# A nanobody against a DUF2007 protein, swap by swap

The target is a DUF2007 domain-containing protein from Acidaminobacter sp.: MYKIPMNNPFEADLFASMLEAEGIPYTVVDHSSLVFDGLFQMTMGWGHVEVPEEFRDAAEVLRKNFDDYVKNRAESGV

The binder starts as this nanobody: QVQLVESGGGLVQAGGSLRLSCAASGFTSDVWRMEWYRQAPGKEREGVASIGNGGHGTRYADSVKGRFTISRDNAKNTVYLQMNSLKPEDTAVYYCNVYGRVAELVYGDYWGQGTQVTVSA

Predicted structure:
Amino acid sequence: MYKIPMNNPFEADLFASMLEAEGIPYTVVDHSSLVFDGLFQMTMGWGHVEVPEEFRDAAEVLRKNFDDYVKNRAESGV
Amino acid sequence: QVQLVESGGGLVQAGGSLRLSCAASGFTSDVWRMEWYRQAPGKEREGVASIGNGGHGTRYADSVKGRFTISRDNAKNTVYLQMNSLKPEDTAVYYCNVYGRVAELVYGDYWGQGTQVTVSA
């Protein structure tokens, strides 16, 4: 499984929707149950999306586009 | 080609209501992230409301919670912003933003032309 780190559930949700539209199978894995220890959250991050290795190249193309979009949204404040 | 057409703006008295529409075309699947932004004179553009695809929820700026409602009609690829209890502070140009699929593995972030909303005291 190829792992794609996500910073928050809103990013994971949107990226998963992109994978669904391309027909790429995926699993969302979050670490929210580990938030009890705040230091642990900082080292593990929010979570990630996993895709099968045969979809790695397609997922990376989507990730690049997604990163550009997220950067622009961080400037909007919503 | 992608086209976003906003409508529904206008002049309204404080306490009144308006409904904005944004019709989207040119995407190859259901649009996924549809949002409303606004920009008042001399201010930076700010997010107002967003609505996701399918099981994604809605989100609102604190200043509009309880007064504005975002919704979408997937059959028409159209997003709506119902604005109730309008205040002079809501005066701005309102912009539709859509992030969605335009081709296999190609996604774009698109903006409408804006529609003016003016709320008089």
């Amino acid at each position: 499984m190829y792992k794609i780190p996500m910073n928050n559930p809103f990013e994971a949700d949107l990226f998963a929707s992109m994978l669904e539209a391309e027909g790429i199978p995926y699993t969302v894995v979050d670490h929210s149950s580990l938030v009890f220890d705040g230091l642990f959250q900082m080292t593990m991050g929010w979570g990630h999306v996993e895709v099968p290795e045969e979809f790695r190249d397609a997922a990376e193309v989507l990730r690049k586009n997604f990163d550009d979009y997220v950067k622009n949204r961080a400037e909007s404040g919503v | 080609q992608v086209q976003l057409v906003e409508s529904g703006g206008g002049l309204v008295q404080a306490g009144g209501s308006l409904r904005l529409s944004c019709a989207a075309s040119g995407f190859t699947s259901d649009v996924w992230r549809m949002e409303w932004y606004r920009q008042a004179p001399g201010k930076e553009r700010e997010g107002v409301a967003s609505i996701g695809n399918g099981g994604h929820g809605t989100r609102y700026a604190d200043s509009v919670k309880g007064r504005f409602t975002i919704s979408r009609d997937n059959a028409k690829n159209t997003v709506y912003l119902q604005m109730n209890s309008l205040k002079p502070e809501d005066t701005a140009v309102y912009y539709c933003n859509v992030y969605g699929r335009v081709a296999e593995l190609v996604y774009g972030d698109y903006w409408g032309q804006g529609t003016q909303v003016t709320v008089s005291a």

Residues are numbered sequentially along each chain, not by an antibody scheme. The site is mostly helical. Target F10, L14, M18, L62 and Y69 offer hydrophobic surface, bordered by acidic D13, E20 and E22 and by basic R73. The nanobody's CDR3 spans from target E22 to Y69, CDR1 and CDR2 meet the helix carrying target F10 to A21, and the framework reaches toward the target's tail.

All structures are computed, and each outcome comes from comparing predicted interfaces rather than from measurement. Each mutant is built on the best design so far, the template, and judged against it.

## CDR3 and the hydrophobic face

R101P/L105N ranks far worse. In the template, binder R101 forms a salt bridge with target E22, and binder L105 lies against target E22, A58 and L62. The mutant cannot be placed reliably, so I can only infer that losing the charge and the hydrophobic side chain, or constraining the loop with proline, does the damage.

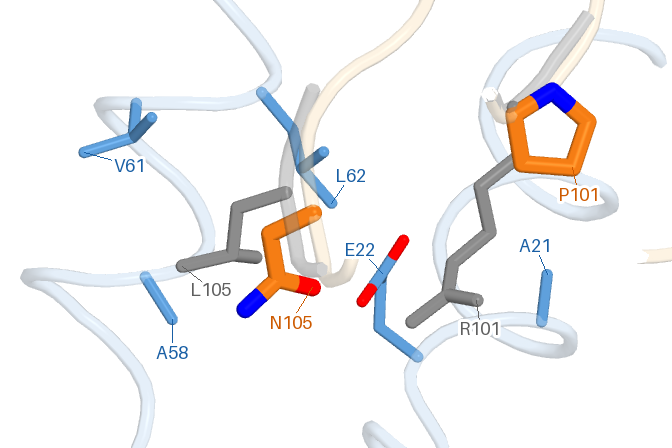
R101P/L105N laid onto the template's pose near target E22, A58 and L62, with old side chains gray, new ones orange and target residues blue. Here and below, any dashes link polar atoms that lie close in one sampled model; the text follows the consensus of the predictions, so the two can differ.

Y99A/D109T is predicted to weaken binding. Binder Y99 covers target L14, M18 and Y69 and hydrogen-bonds to target N65, while binder D109 touches target Y69. The new contacts are uncertain, but alanine could hardly fill the ring's space.

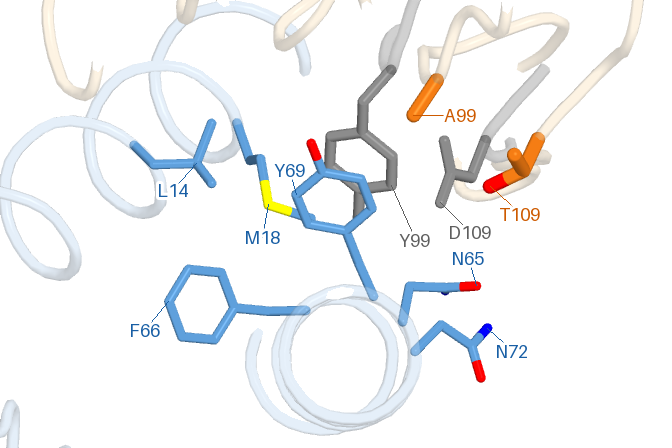
Y99A/D109T beside target L14, M18, N65 and Y69.

Y99W/L105F/Y107E/D109F is a large predicted loss, and no dependable pose emerges. The template's Y107 sits against target M18 and L62 and hydrogen-bonds to target E22. Glutamate there would put like charges together, though the three enlarged side chains may also crowd the interface.

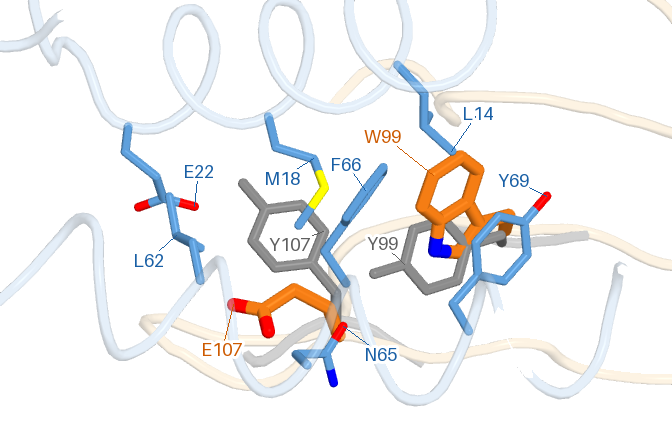
Y99W and Y107E laid onto the template's pose among target L14, M18, E22 and Y69.

S50T/Y99F/E104R/Y107W ranks better and becomes the template. Binder F99 keeps the contacts with target L14, M18 and Y69 without the tyrosine's hydrogen bond. Binder W107 lies over target M18, A21 and N65 and still hydrogen-bonds to target E22. At binder position 104, an acid grazing target E22 becomes an arginine that forms a salt bridge with it and bonds to its backbone. Binder T50 has no consistent contact. The charge reversal is an attractive explanation, but the four swaps cannot be separated.

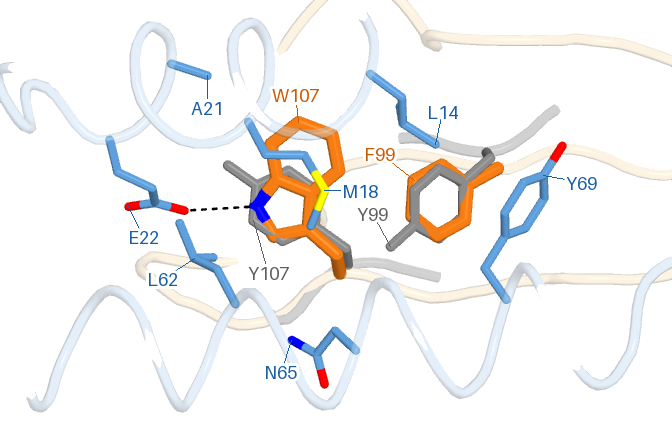
Y107W and Y99F against target L14, M18, E22, N65 and Y69.

## The CDR3 residues around target E22 and M18

T50L/R101K/L105K is predicted to be deleterious. Binder L50 gains a contact with target F10, and binder K101 preserves a salt bridge to target E22. However, binder K105 loses the leucine's packing against target E22 and L62, and binder R104 loses its salt bridge. These losses plausibly outweigh the gain.

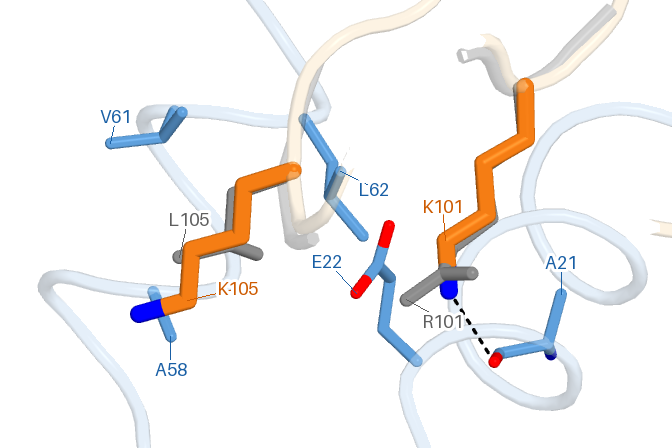
L105K and R101K near target A21, E22, A58 and L62.

R104P/W107Y ranks worse. The restored binder Y107 again engages target M18, E22 and L62, whereas binder P104 only brushes target E22. The arginine's missing bonds are a likely cause, although the smaller ring or a stiffer loop could contribute.

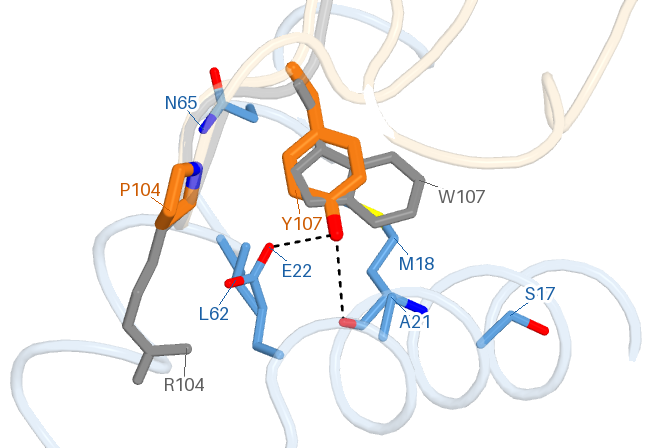
W107Y/R104P with target M18, E22, L62 and N65.

V48L/R101Y is predicted to be neutral, so the template stays. Binder Y101 trades the salt bridge to target E22 for a hydrogen bond and reaches target M18 and L62, while binder L48 just grazes target V78. The pose shifts, bringing binder S29 and D30 onto target S17 and taking binder F99 off target L14 and M18. Gains and losses seem to cancel.

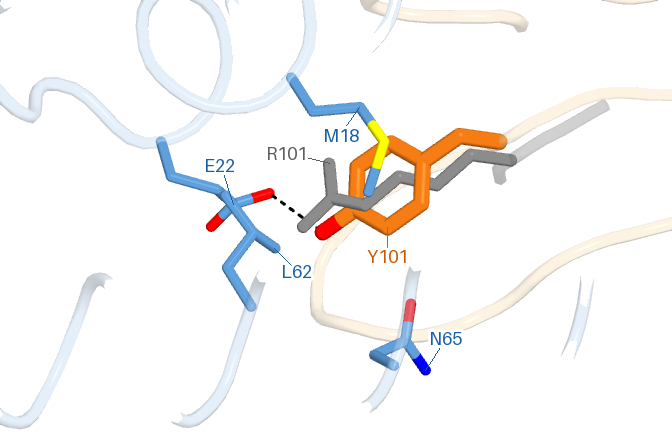
R101Y near target M18, E22 and L62, with the old binder laid onto the new pose.

T50I/F99I/L105W/W107E is predicted to weaken binding greatly, and its pose is unresolved. Binder F99 and W107, the two rings covering target M18, are both gone, and an acid would again face target E22. Either could explain the result, as could the bulk of binder W105.

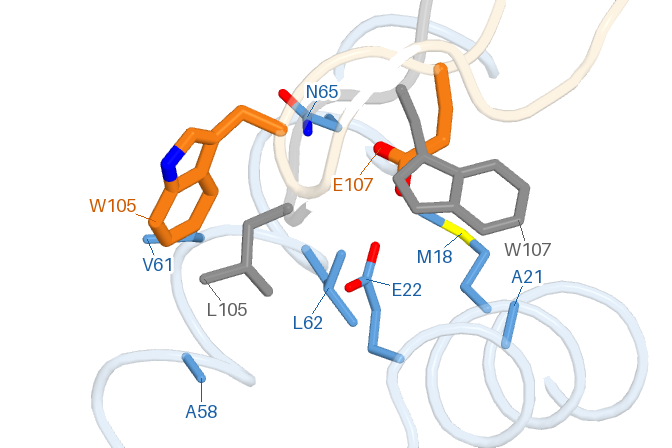
W107E and L105W laid onto the template's pose beside target M18, E22, A58 and L62.

F99D/R104L ranks far worse, with no trustworthy placement. On the template's geometry, binder D99 would bury a charge against target L14 and M18, while binder L104 could not pair with target E22. Both swaps look chemically mismatched.

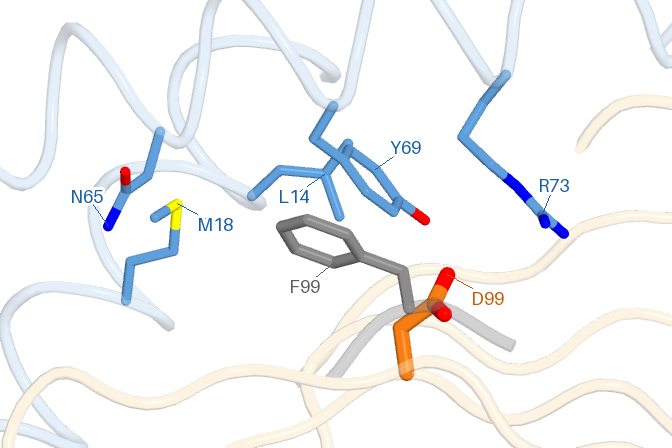
F99D among target L14, M18, N65 and Y69.

F99A/R101K/R104T/L105Y brings a large predicted loss. Binder A99 retains target Y69 but no longer reaches target L14 or M18. Binder K101 keeps its salt bridge, but binder T104 makes none, and binder Y105 loses target L62. Binder W32 picks up target M18 and Y69, apparently too little to compensate.

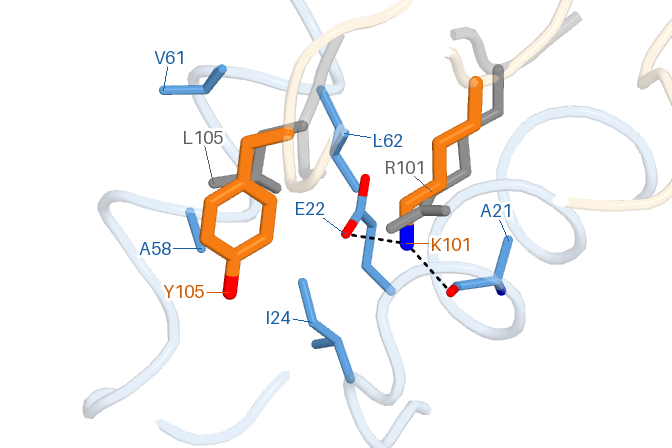
L105Y and R101K around target A21, E22, A58 and L62.

F99L/R101N/V106Q/D109F ranks worse. Binder L99 also misses target L14 and M18, suggesting that hydrophobicity without the ring's reach is insufficient. Binder N101 gives up the salt bridge to target E22, and binder Q106 loses only marginal contacts. Binder F109 meets target D68 as well as Y69, without rescuing the mutant.

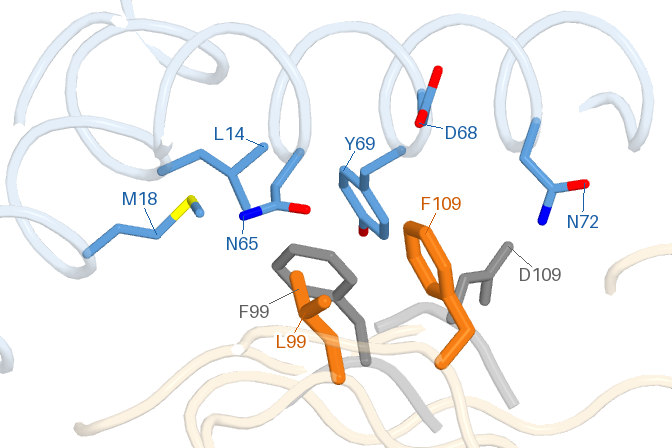
D109F and F99L near target L14, M18, D68 and Y69.

F99L/R104N/W107L is predicted to be strongly deleterious. There is no reliable pose to inspect, but the swaps remove both rings from target M18, along with the arginine and the indole that bond to target E22.

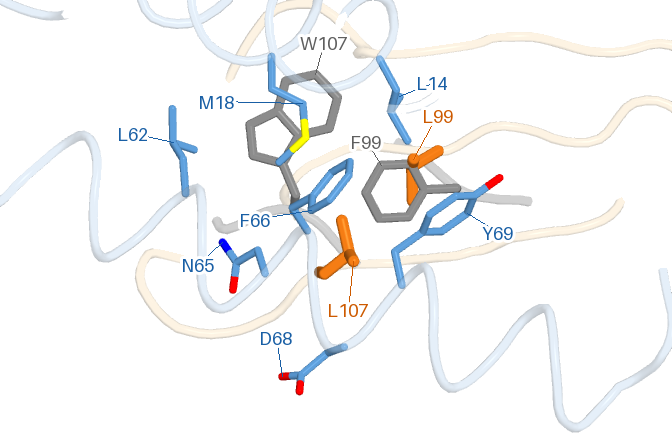
W107L and F99L with target L14, M18, L62 and Y69.

R101K/R104G/L105I ranks far worse. Binder K101 still pairs with target E22, but binder G104 cannot, and binder I105 loses the backbone hydrogen bonds to target E22 and N65 despite keeping its hydrophobic contacts. Binder F99 also slips off target L14. A flexible glycine next to a β-branched residue may unsettle the loop.

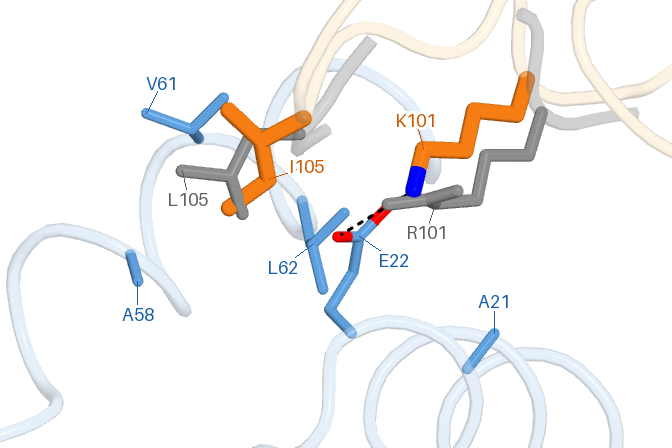
L105I and R101K beside target E22, A58, V61 and L62.

## The framework and the rim of the site

G47N/V48L leaves the ranking essentially unchanged and is not carried forward. Neither framework position holds a steady contact before or after. A hydrogen bond appears between binder H56 and target D13, with no evident benefit.

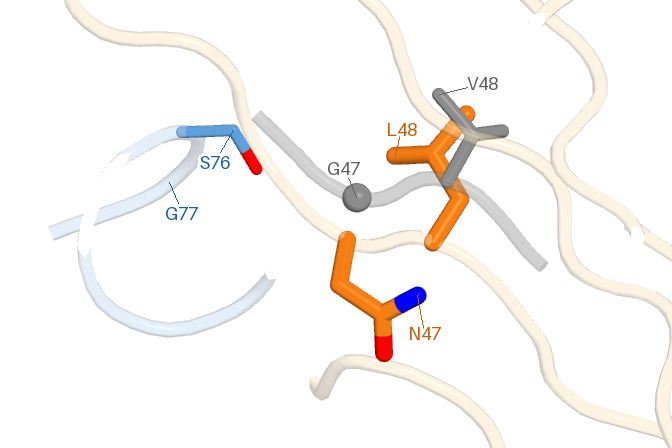
G47N/V48L near target S76 and G77.

G47H/G54R/D109L is predicted to strengthen binding and becomes the template. Binder R54 forms a salt bridge with target E20, where glycine offers no contact. Binder L109 extends the aspartate's contact with target Y69 to N72 and R73, probably suiting the nonpolar parts of those side chains. Binder H47 merely skims target R73. The pose also shifts, with binder R33 gaining contacts to target F10, L14 and Y69, so no single swap can take the credit.

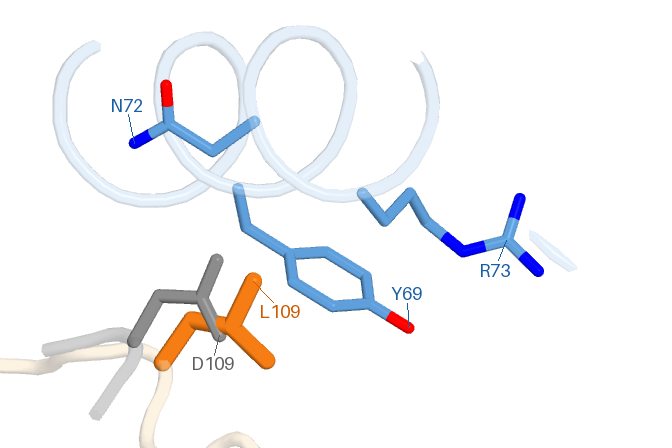
D109L against target Y69, N72 and R73.

A103S/G108R is a predicted gain and is kept. Binder S103, like the alanine, hardly meets target E22, and binder position 108 has no stable contact as either residue. Elsewhere, binder R33 and T50 settle against target F10, and binder H56 hydrogen-bonds to target D13. The swapped residues' own contacts do not explain the improvement.

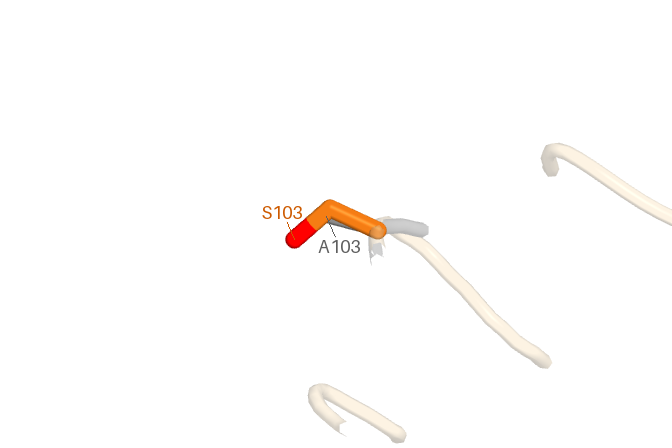
A103S, with no target residue close enough to be drawn.

## The whole interface

That mutant is the best design overall: QVQLVESGGGLVQAGGSLRLSCAASGFTSDVWRMEWYRQAPGKEREHVATIGNRGHGTRYADSVKGRFTISRDNAKNTVYLQMNSLKPEDTAVYYCNVFGRVSRLVWRLYWGQGTQVTVSA

It carries G47H/S50T/G54R/Y99F/A103S/E104R/Y107W/G108R/D109L and ranks far better than the start, although its interface is predicted with only moderate confidence.

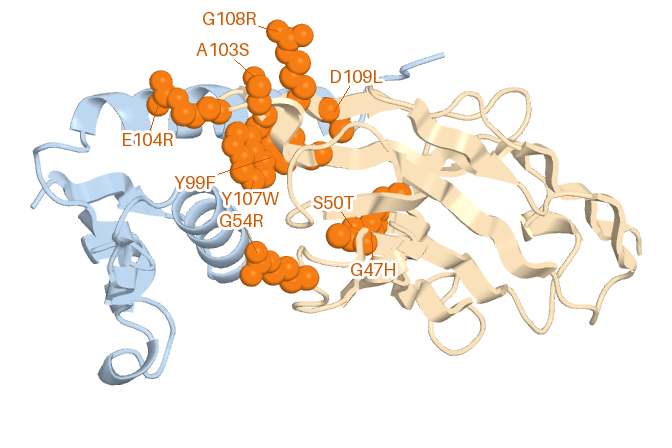
The final complex, with the target pale blue, the binder pale orange and side chains that differ from the start as orange spheres.

Because every mutant combines swaps, preferences at single positions remain inferences. The predictions favor an aromatic CDR3 core: phenylalanine at binder position 99 over target L14, M18 and Y69, and tryptophan at binder 107 covering target M18 while hydrogen-bonding to target E22. Tyrosine is workable at both. They also favor leucine at binder 105, with its side chain on target A58 and L62 and its backbone bonded to target E22. Every mutant replacing it ranks lower.

Around that core, the favored designs put arginine at binder 101 opposite target E22, though tyrosine appears tolerated. They also carry arginine at binder 104, although its salt bridge is not among the final design's contacts. At the rim, the best design pairs binder R54 with target E20, keeps binder E35 paired with target R73, and lays binder L109 along target Y69, N72 and R73.

The predictions argue against small or aliphatic residues at binder 99, acids at binder 99 or 107, and swaps that strip partners from target E22 without replacing them.